# Mutations in an antibody Fv directed at an ABM domain-containing protein

The target was an ABM domain-containing protein from Hyphomonadaceae.

Target sequence: MHHQRLFQRRGGTRNVLVTFDVKPEYTDALIEAFLDVTPDSRGAPGNIRFDLYQAIEAPNTLVLFERWENVAAHEAHLAQDYNAPVSAVMADALEEPLSPATRILAVDASE

Starting binder: VH: QVQLVQSGAEVKKPGSSVKVSCKASGYTFTVYFIHWVRQAPGQGLEWMGWISANDGTTQYNEKFKGRVTITADKSTSTAYMELSSLRSEDTAVYYCARKRSGAWYWGQGTTVTVSS VL: DIQMTQSPSSLSASVGDRVTITCKASQNIGKMLAWYQQKPGKAPKSLISSANRLQSGVPSRFSGSGSGTDFTLTISSLQPEDFATYFCQQRYSTPKTFGQGTKVEIK

Co-folded model of the target and the binder:
Amino acid sequence: MHHQRLFQRRGGTRNVLVTFDVKPEYTDALIEAFLDVTPDSRGAPGNIRFDLYQAIEAPNTLVLFERWENVAAHEAHLAQDYNAPVSAVMADALEEPLSPATRILAVDASE
Amino acid sequence: QVQLVQSGAEVKKPGSSVKVSCKASGYTFTVYFIHWVRQAPGQGLEWMGWISANDGTTQYNEKFKGRVTITADKSTSTAYMELSSLRSEDTAVYYCARKRSGAWYWGQGTTVTVSS
Amino acid sequence: DIQMTQSPSSLSASVGDRVTITCKASQNIGKMLAWYQQKPGKAPKSLISSANRLQSGVPSRFSGSGSGTDFTLTISSLQPEDFATYFCQQRYSTPKTFGQGTKVEIK
């Protein structure tokens, strides 16, 4: 894995991609809930990025991209009560149970 | 527009309980927390706890040692804070508040006076 | 519990003055800090969230800065309606503690 060793990652950062298959009647509510949580998540210690995306060709598919300085920062964020608006909507919002988040390596991230 | 309207002022004797209501309007349902904060005369603000109106989950400031109980009624969009075993130092203005878009929106406050 | 320490506890100022209030957290809270204004007999009013995010309807003479443990509220040109008590609050962990307040009085 010669190339991976040279540019493998930026220190011990935690990078996560989460995909949501949202029931059509909940998509707007879930977006609104995430928009309420975004300022808190971006202000939390160790947050580098917290961005929500909506798939153009599948508007009920949402993708959350997160970058945290380390695992501890990400885990502290997950434990915070400010996530409650998202959790409240999420309880009924998904077509399928939420898949585990995909951990990803930052090969060359601009931030 | 978010509005939080609290119940009226109360005068209580030591050892009794008080239950303050906070009726929410101007939002669609129980997506957000309701926080309770008090302010004794001449003192700062003190966070008491919160409830998720969605599922009734609560968290309390340990200072109150189980004397505080926070509940919510979805059908009336109303949260309640009950403080038991009242002492004179519990004399304060009690506020409810909720977050929307980063800002806390506060009720008008409820004065609770504890005196013999 | 996270302790929030404000400075000064009070100050006297004239209309048009630049006022600076500081708030220090006992541990790293990122930018999870809010500022409030409170006038006698009234509920607190949100001014700033996330350390520097001005709330809707709040005049632009108010600004916030800081990250980690040290935070500042600035009023660039004090107006008559700004004489009040100002509180900071950390929103990182429960209990959601407040600073002790800074009273801004007319000189």
């Amino acid at each position: 894995m010669h190339h991976q060793r040279l540019f493998q990652r930026r220190g011990g950062t935690r990078n996560v991609l989460v995909t949501f298959d949202v029931k059509p009647e909940y998509t707007d509510a879930l977006i609104e809930a995430f928009l309420d949580v975004t300022p808190d998540s971006r202000g939390a210690p160790g947050n580098i990025r917290f961005d929500l995306y909506q798939a153009i060709e599948a508007p009920n598919t949402l993708v959350l991209f997160e970058r945290w300085e380390n695992v501890a920062a990400h885990e502290a964020h997950l434990a915070q009560d400010y996530n409650a608006p998202v959790s409240a909507v999420m309880a009924d919002a998904l077509e399928e149970p939420l898949s585990p988040a995909t951990r990803i390596l930052a090969v060359d991230a601009s931030e | 527009q978010v509005q939080l309207v609290q119940s009226g002022a109360e005068v209580k004797k030591p050892g009794s309980s008080v239950k303050v209501s906070c009726k929410a309007s101007g939002y669609t349902f129980t997506v957000y927390f309701i926080h309770w904060v008090r302010q004794a005369p001449g003192q700062g603000l003190e966070w008491m706890g919160w409830i998720s109106a969605n599922d009734g989950t609560t968290q309390y400031n340990e200072k109150f040692k189980g004397r505080v109980t926070i509940t919510a009624d979805k059908s009336t969009s109303t949260a309640y804070m009950e403080l038991s075993s009242l002492r004179s130092e519990d004399t304060a203005v009690y506020y409810c508040a909720r977050k929307r878009s980063g800002a806390w929106y506060w009720g008008q406050g409820t004065t609770v006076t504890v005196s013999s | 519990d996270i302790q929030m320490t404000q400075s000064p506890s009070s100050l006297s100022a004239s209309v048009g003055d630049r006022v600076t209030i500081t708030c220090k957290a006992s541990q790293n809270i990122g930018k999870m800090l809010a500022w409030y204004q409170q006038k006698p007999g009234k509920a607190p009013k949100s001014l700033i969230s996330s350390a520097n995010r001005l709330q809707s309807g709040v005049p632009s003479r108010f600004s916030g800065s800081g990250s980690g443990t040290d935070f500042t509220l600035t009023i660039s040109s004090l107006q008559p309606e700004d004489f009040a008590t100002y509180f900071c609050q950390q929103r990182y962990s429960t209990p959601k503690t407040f600073g002790q307040g800074t009273k801004v009085e007319i000189k």

All structures and changes in binding described here were computed, not measured.

## CDR-H3 and CDR-H2 against the target helices

The first design carried K99Q in the heavy chain (HC; each chain is numbered sequentially), and the predicted verdict was a gain. In CDR-H3, the lysine had formed salt bridges with target D36 and D40 and a hydrogen bond to the D36 backbone, whereas glutamine made a hydrogen bond to D40. A neutral amide may have been less costly to withdraw from water, even beside these acidic residues. This design became the template, the best so far and the basis for further mutation.

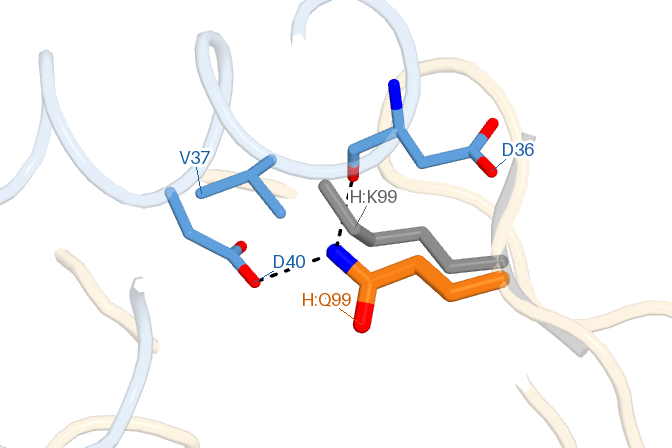
HC K99Q near target D36, V37 and D40, with the old binder laid onto the new pose, the old side chain in gray, the new in orange and target residues in blue. These views use one predicted model apiece and draw its polar contacts as dashes; some don't hold up in repeat predictions, and the text doesn't count them.

With HC S52T, the binder was predicted to hold the target about as tightly as before. The CDR-H2 serine had only grazed target A88, while threonine rested against A84. The added methyl group apparently contributed little, and serine was retained.

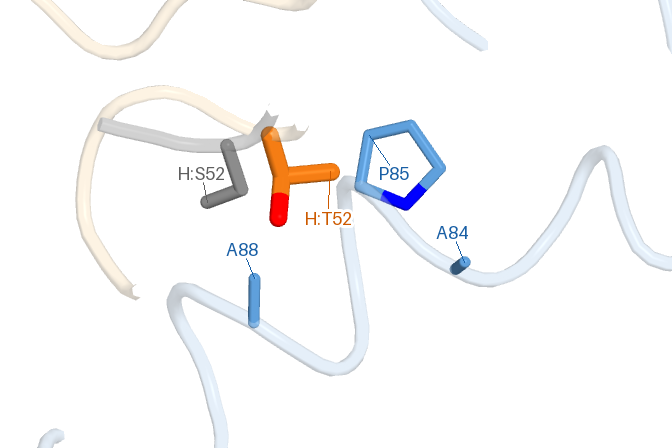
HC S52T beside target A84, P85 and A88.

Set against the template, HC N54H outperformed it in predicted binding. Asparagine at this CDR-H2 position had made only marginal contact with target A88 in the template. Histidine packed against target A88 and V89 and formed hydrogen bonds to the A88 backbone and to D92, while HC R98 gained a salt bridge with target D36. The imidazole ring probably suited this patch by offering both a flat surface and polar nitrogens. The mutation joined HC K99Q in the template.

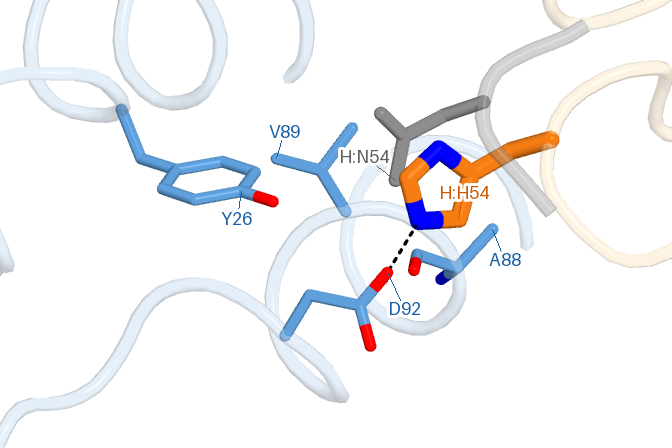
HC N54H with target Y26, A88, V89 and D92.

In this binder, HC S101Y left computed binding essentially unaltered. The CDR-H3 serine had lightly touched target L35, D36 and P39; tyrosine lay against L35 and formed a hydrogen bond to E32. Elsewhere, HC Q59 met target D81, but HC H54 lost its bond to target D92. These changes may have offset one another, and the mutation was not kept.

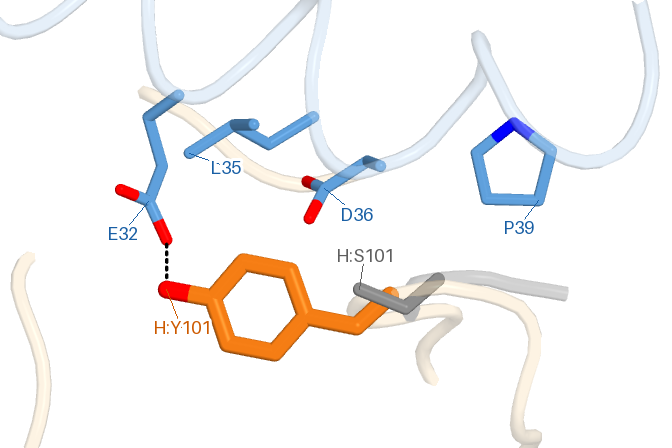
HC S101Y alongside target E32, L35, D36 and P39.

## CDR-L1 near target P45 and CDR-H2 near target A88

Applied to the light chain (LC), G30F was predicted to be strongly detrimental to binding. The CDR-L1 glycine had sat just within reach of target G43, A44 and P45. The mutant could not be placed reliably on the target, so its contacts were unknown. Phenylalanine may have been too bulky, or the loop may have needed the backbone freedom of glycine. The template was unchanged.

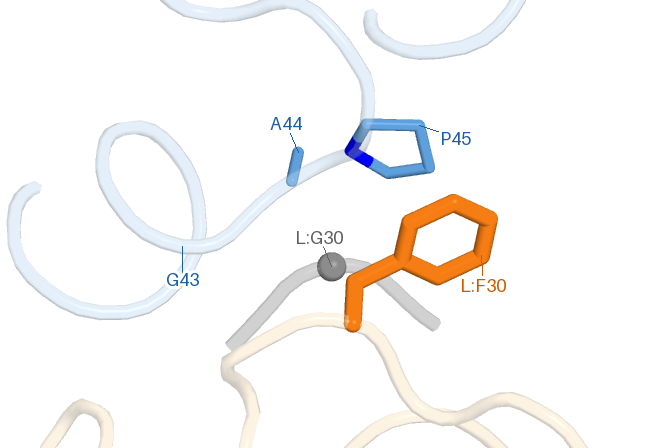
LC G30F near target G43, A44 and P45.

For HC D55Y, the computed verdict was a loss. Aspartate in CDR-H2 had scarcely reached target A88, whereas tyrosine packed against A88, V89 and D92 and formed hydrogen bonds to the backbone of A88 and V89. However, HC H54 lost its contacts with target V89 and D92, and HC R98 lost its salt bridge with target D36. The tyrosine seemed to compete with the neighbouring histidine for the same surface, and it was discarded.

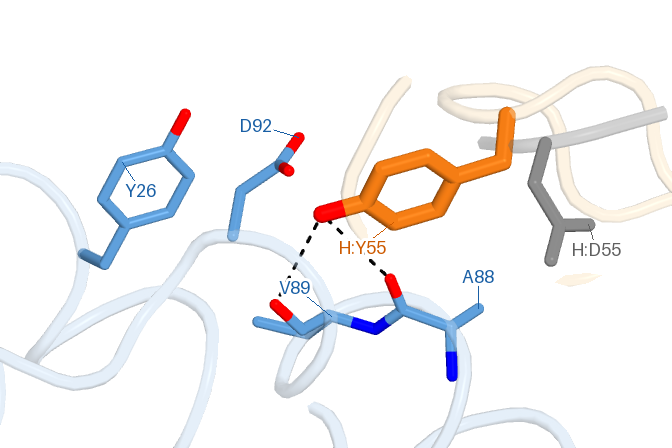
HC D55Y with target Y26, A88, V89 and D92.

With LC I29T, the binder was expected to bind less tightly. Both residues only brushed target G43 and P45. HC V31, Y32 and Q59 gained contacts with target E32, D36 and D81, respectively, while the salt bridge from HC R98 to target D36 disappeared. The local contacts did not explain the decline, although isoleucine may have supported the shape of CDR-L1 from within. It remained in the template.

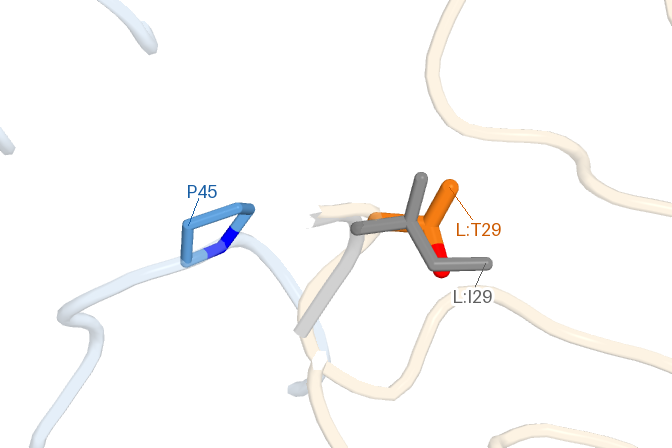
LC I29T near target P45.

Compared with the template, LC N28W fell far short in predicted binding. The CDR-L1 asparagine had rested against target P45, but the tryptophan design gave no dependable arrangement of the complex. Crowding by the large indole ring was one possible cause, though there were no new contacts from which to judge. The mutation was dropped.

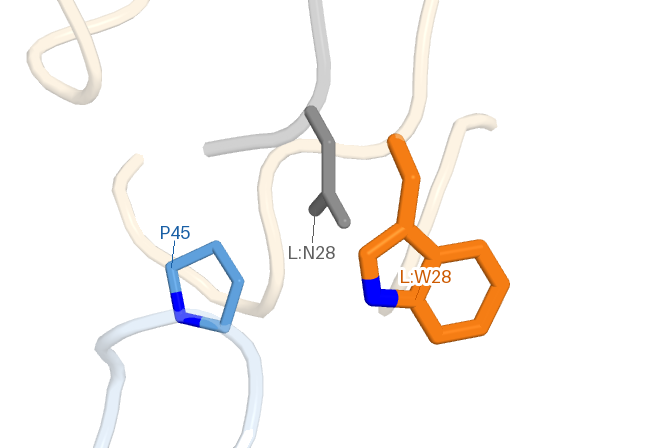
LC N28W beside target P45.

## CDR-H1 and CDR-L3

In this binder, HC Y27K made no appreciable difference to modelled binding. Neither tyrosine nor lysine at this CDR-H1 position touched the target consistently, so the added charge found no stable partner there. The backbone of HC S101 gained a hydrogen bond to target D36 without evident benefit, and the template stood.

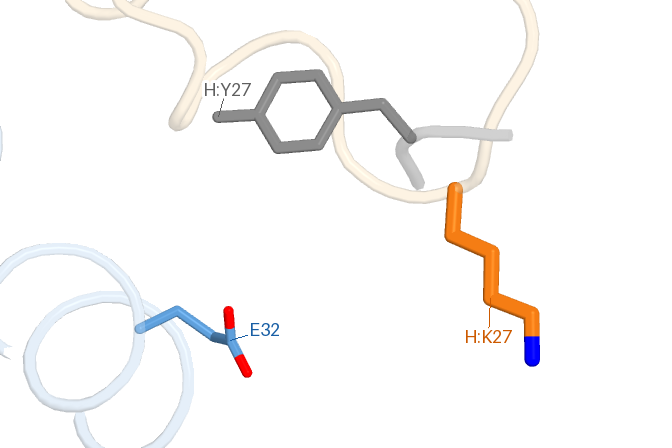
HC Y27K shown with target E32.

Applied to the template, LC Y92F was predicted to be detrimental to binding. Both CDR-L3 rings packed against target P45, Q80 and Y82. LC T94 gained packing and a backbone hydrogen bond with target D81, while HC R98 lost its salt bridge with target D36. The ring's unchanged partners left the result unexplained; the missing hydroxyl or the lost salt bridge may have mattered. Tyrosine was kept.

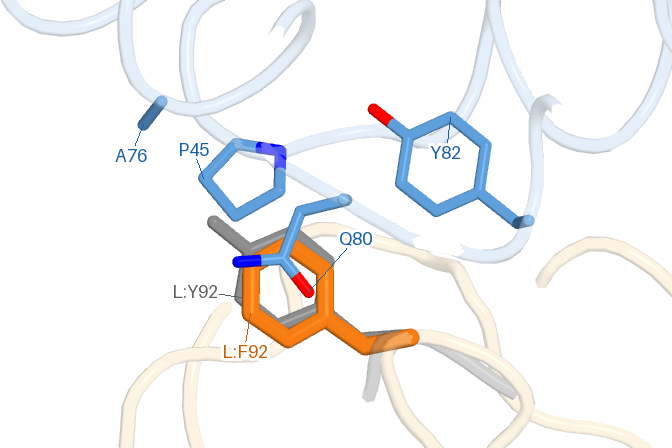
LC Y92F among target P45, A76, Q80 and Y82.

The predicted verdict on HC Y27Q was neutral. Glutamine, like tyrosine and lysine, made no lasting contact with the target. Elsewhere, HC F33 met target A33, HC Q59 met target D81, and the HC S101 backbone bonded to target D36. HC position 27 thus seemed tolerant because it lay outside the contact surface, and the mutation was not carried forward.

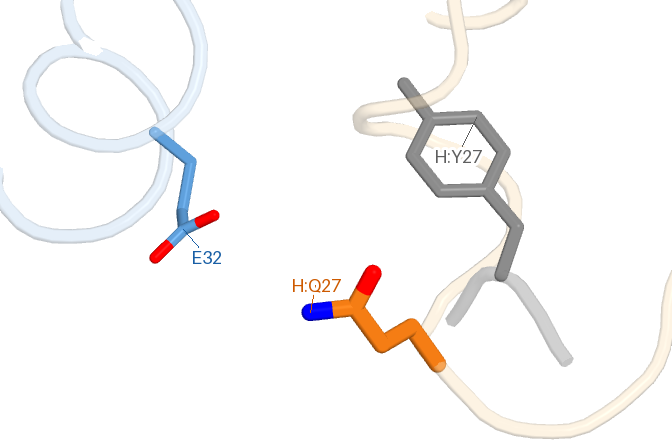
HC Y27Q shown with target E32.

With HC F33L, the binder was predicted to bind more tightly. Phenylalanine in CDR-H1 had lain against target A84 and P85, whereas leucine contacted D81 and A84, and the binder shifted on the target. HC V31 and Y32 now reached target P85, and HC Y32 also met target D36. In exchange, HC W50 left target A84, and HC H54 lost target V89 and D92. The smaller hydrophobic side chain may have let CDR-H1 settle more closely against the helix. This design became the template.

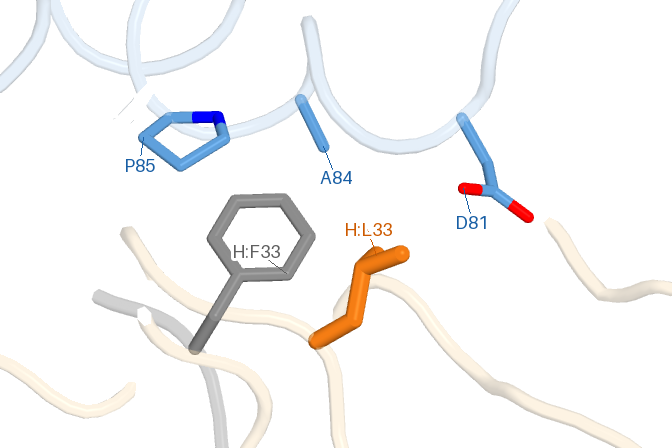
HC F33L beside target D81, A84 and P85.

Against this new template, LC Y92W was an approximate match in computed binding. Tyrosine had packed against target P45 and bonded through its backbone to Q80; tryptophan spread across A44, P45, A76 and Q80. HC Q99 regained its hydrogen bond to target D40, but HC S101 lost one to target D36, and LC N28 left target P45. Unlike phenylalanine, tryptophan retained a polar group, which might explain its tolerance, although the two were tried on different templates. The mutation was not adopted.

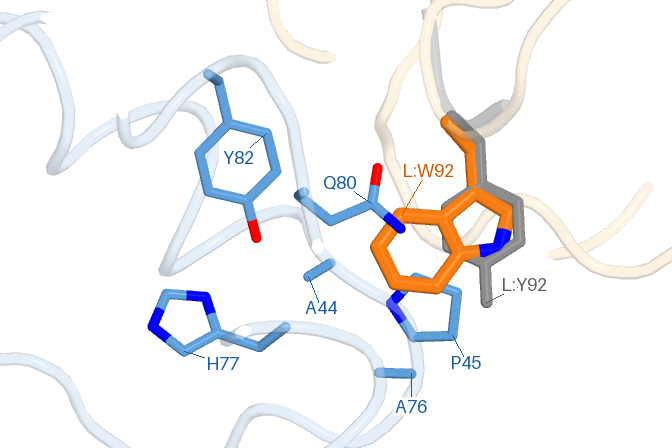
LC Y92W among target A44, P45, A76, H77, Q80 and Y82.

## The margins of CDR-L3 and CDR-H3

In this binder, LC S93G did not noticeably alter predicted binding. Neither residue held a steady contact with the target, suggesting that this CDR-L3 side chain contributed little. The template kept serine.

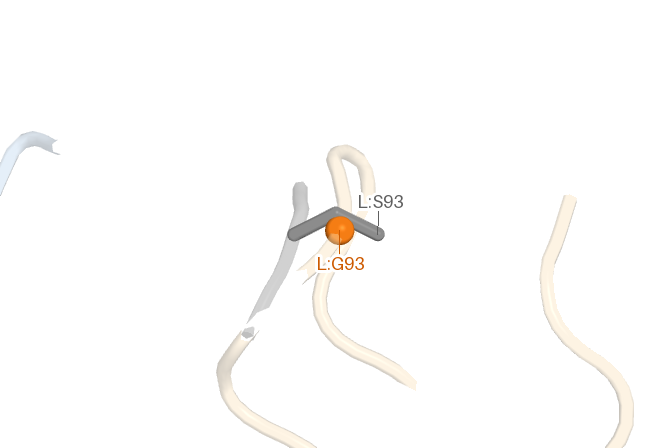
LC S93G, with no target residue close enough to be drawn.

Applied to the template, HC W104Y was predicted to be neutral for binding. Neither aromatic residue at this CDR-H3 position engaged the target consistently. LC R91 gained a salt bridge with target D40 and LC N28 lost contact with target P45, with no evident net effect. The template was left as it was.

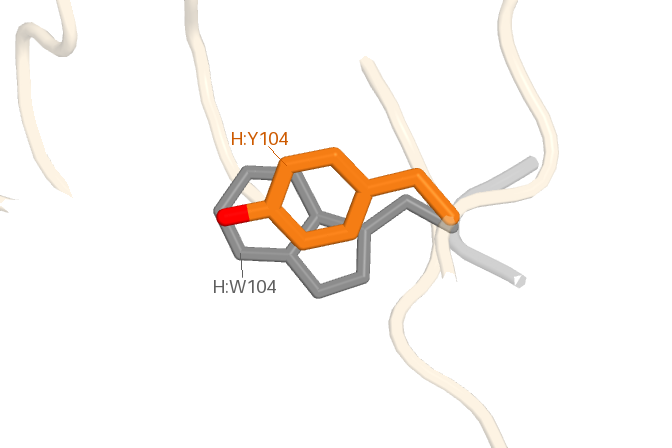
HC W104Y, with no target residue near enough to appear.

## The interface as a whole

The best design combined HC K99Q, N54H and F33L with the original LC. It was predicted to bind far better than the starting binder, and its interface was modelled with confidence.

Final binder: VH: QVQLVQSGAEVKKPGSSVKVSCKASGYTFTVYLIHWVRQAPGQGLEWMGWISAHDGTTQYNEKFKGRVTITADKSTSTAYMELSSLRSEDTAVYYCARQRSGAWYWGQGTTVTVSS VL: DIQMTQSPSSLSASVGDRVTITCKASQNIGKMLAWYQQKPGKAPKSLISSANRLQSGVPSRFSGSGSGTDFTLTISSLQPEDFATYFCQQRYSTPKTFGQGTKVEIK

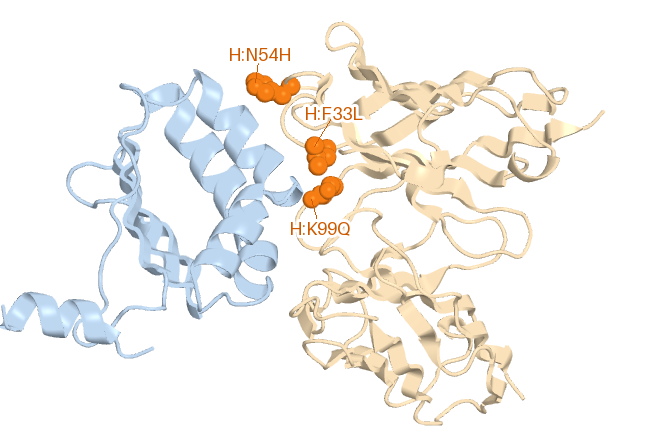
The whole final complex, with the target in pale blue, the binder in pale orange and the side chains changed by HC F33L, N54H and K99Q as orange spheres.

Along the target helix from D81 to V89, the predictions favored packing by HC V31, Y32, L33, W50 and H54, with target D81 also receiving a hydrogen bond from HC W50 and a salt bridge from LC K96. Leucine was preferred to phenylalanine at HC 33, and histidine to asparagine at HC 54, although the histidine finally retained only its packing against target A88.

At the acidic helix, HC R100 paired with target E32 and D36, HC S101 formed hydrogen bonds with target D36, and LC R53 lay against target P39. Positive charge was not uniformly favored here: neutral glutamine was preferred to lysine at HC 99, even though its own contact did not persist in the final model.

Around target G43 to P45, the interface rested on LC N28, the backbone of LC K31, hydrophobic LC M32 and LC Y92. The predictions favored small residues at LC 28 and 30, isoleucine over threonine at LC 29, and tyrosine or tryptophan at LC 92. They argued against phenylalanine at LC 92, against tyrosine at HC 55 beside the histidine, and most strongly against bulky aromatic side chains at LC 28 and 30.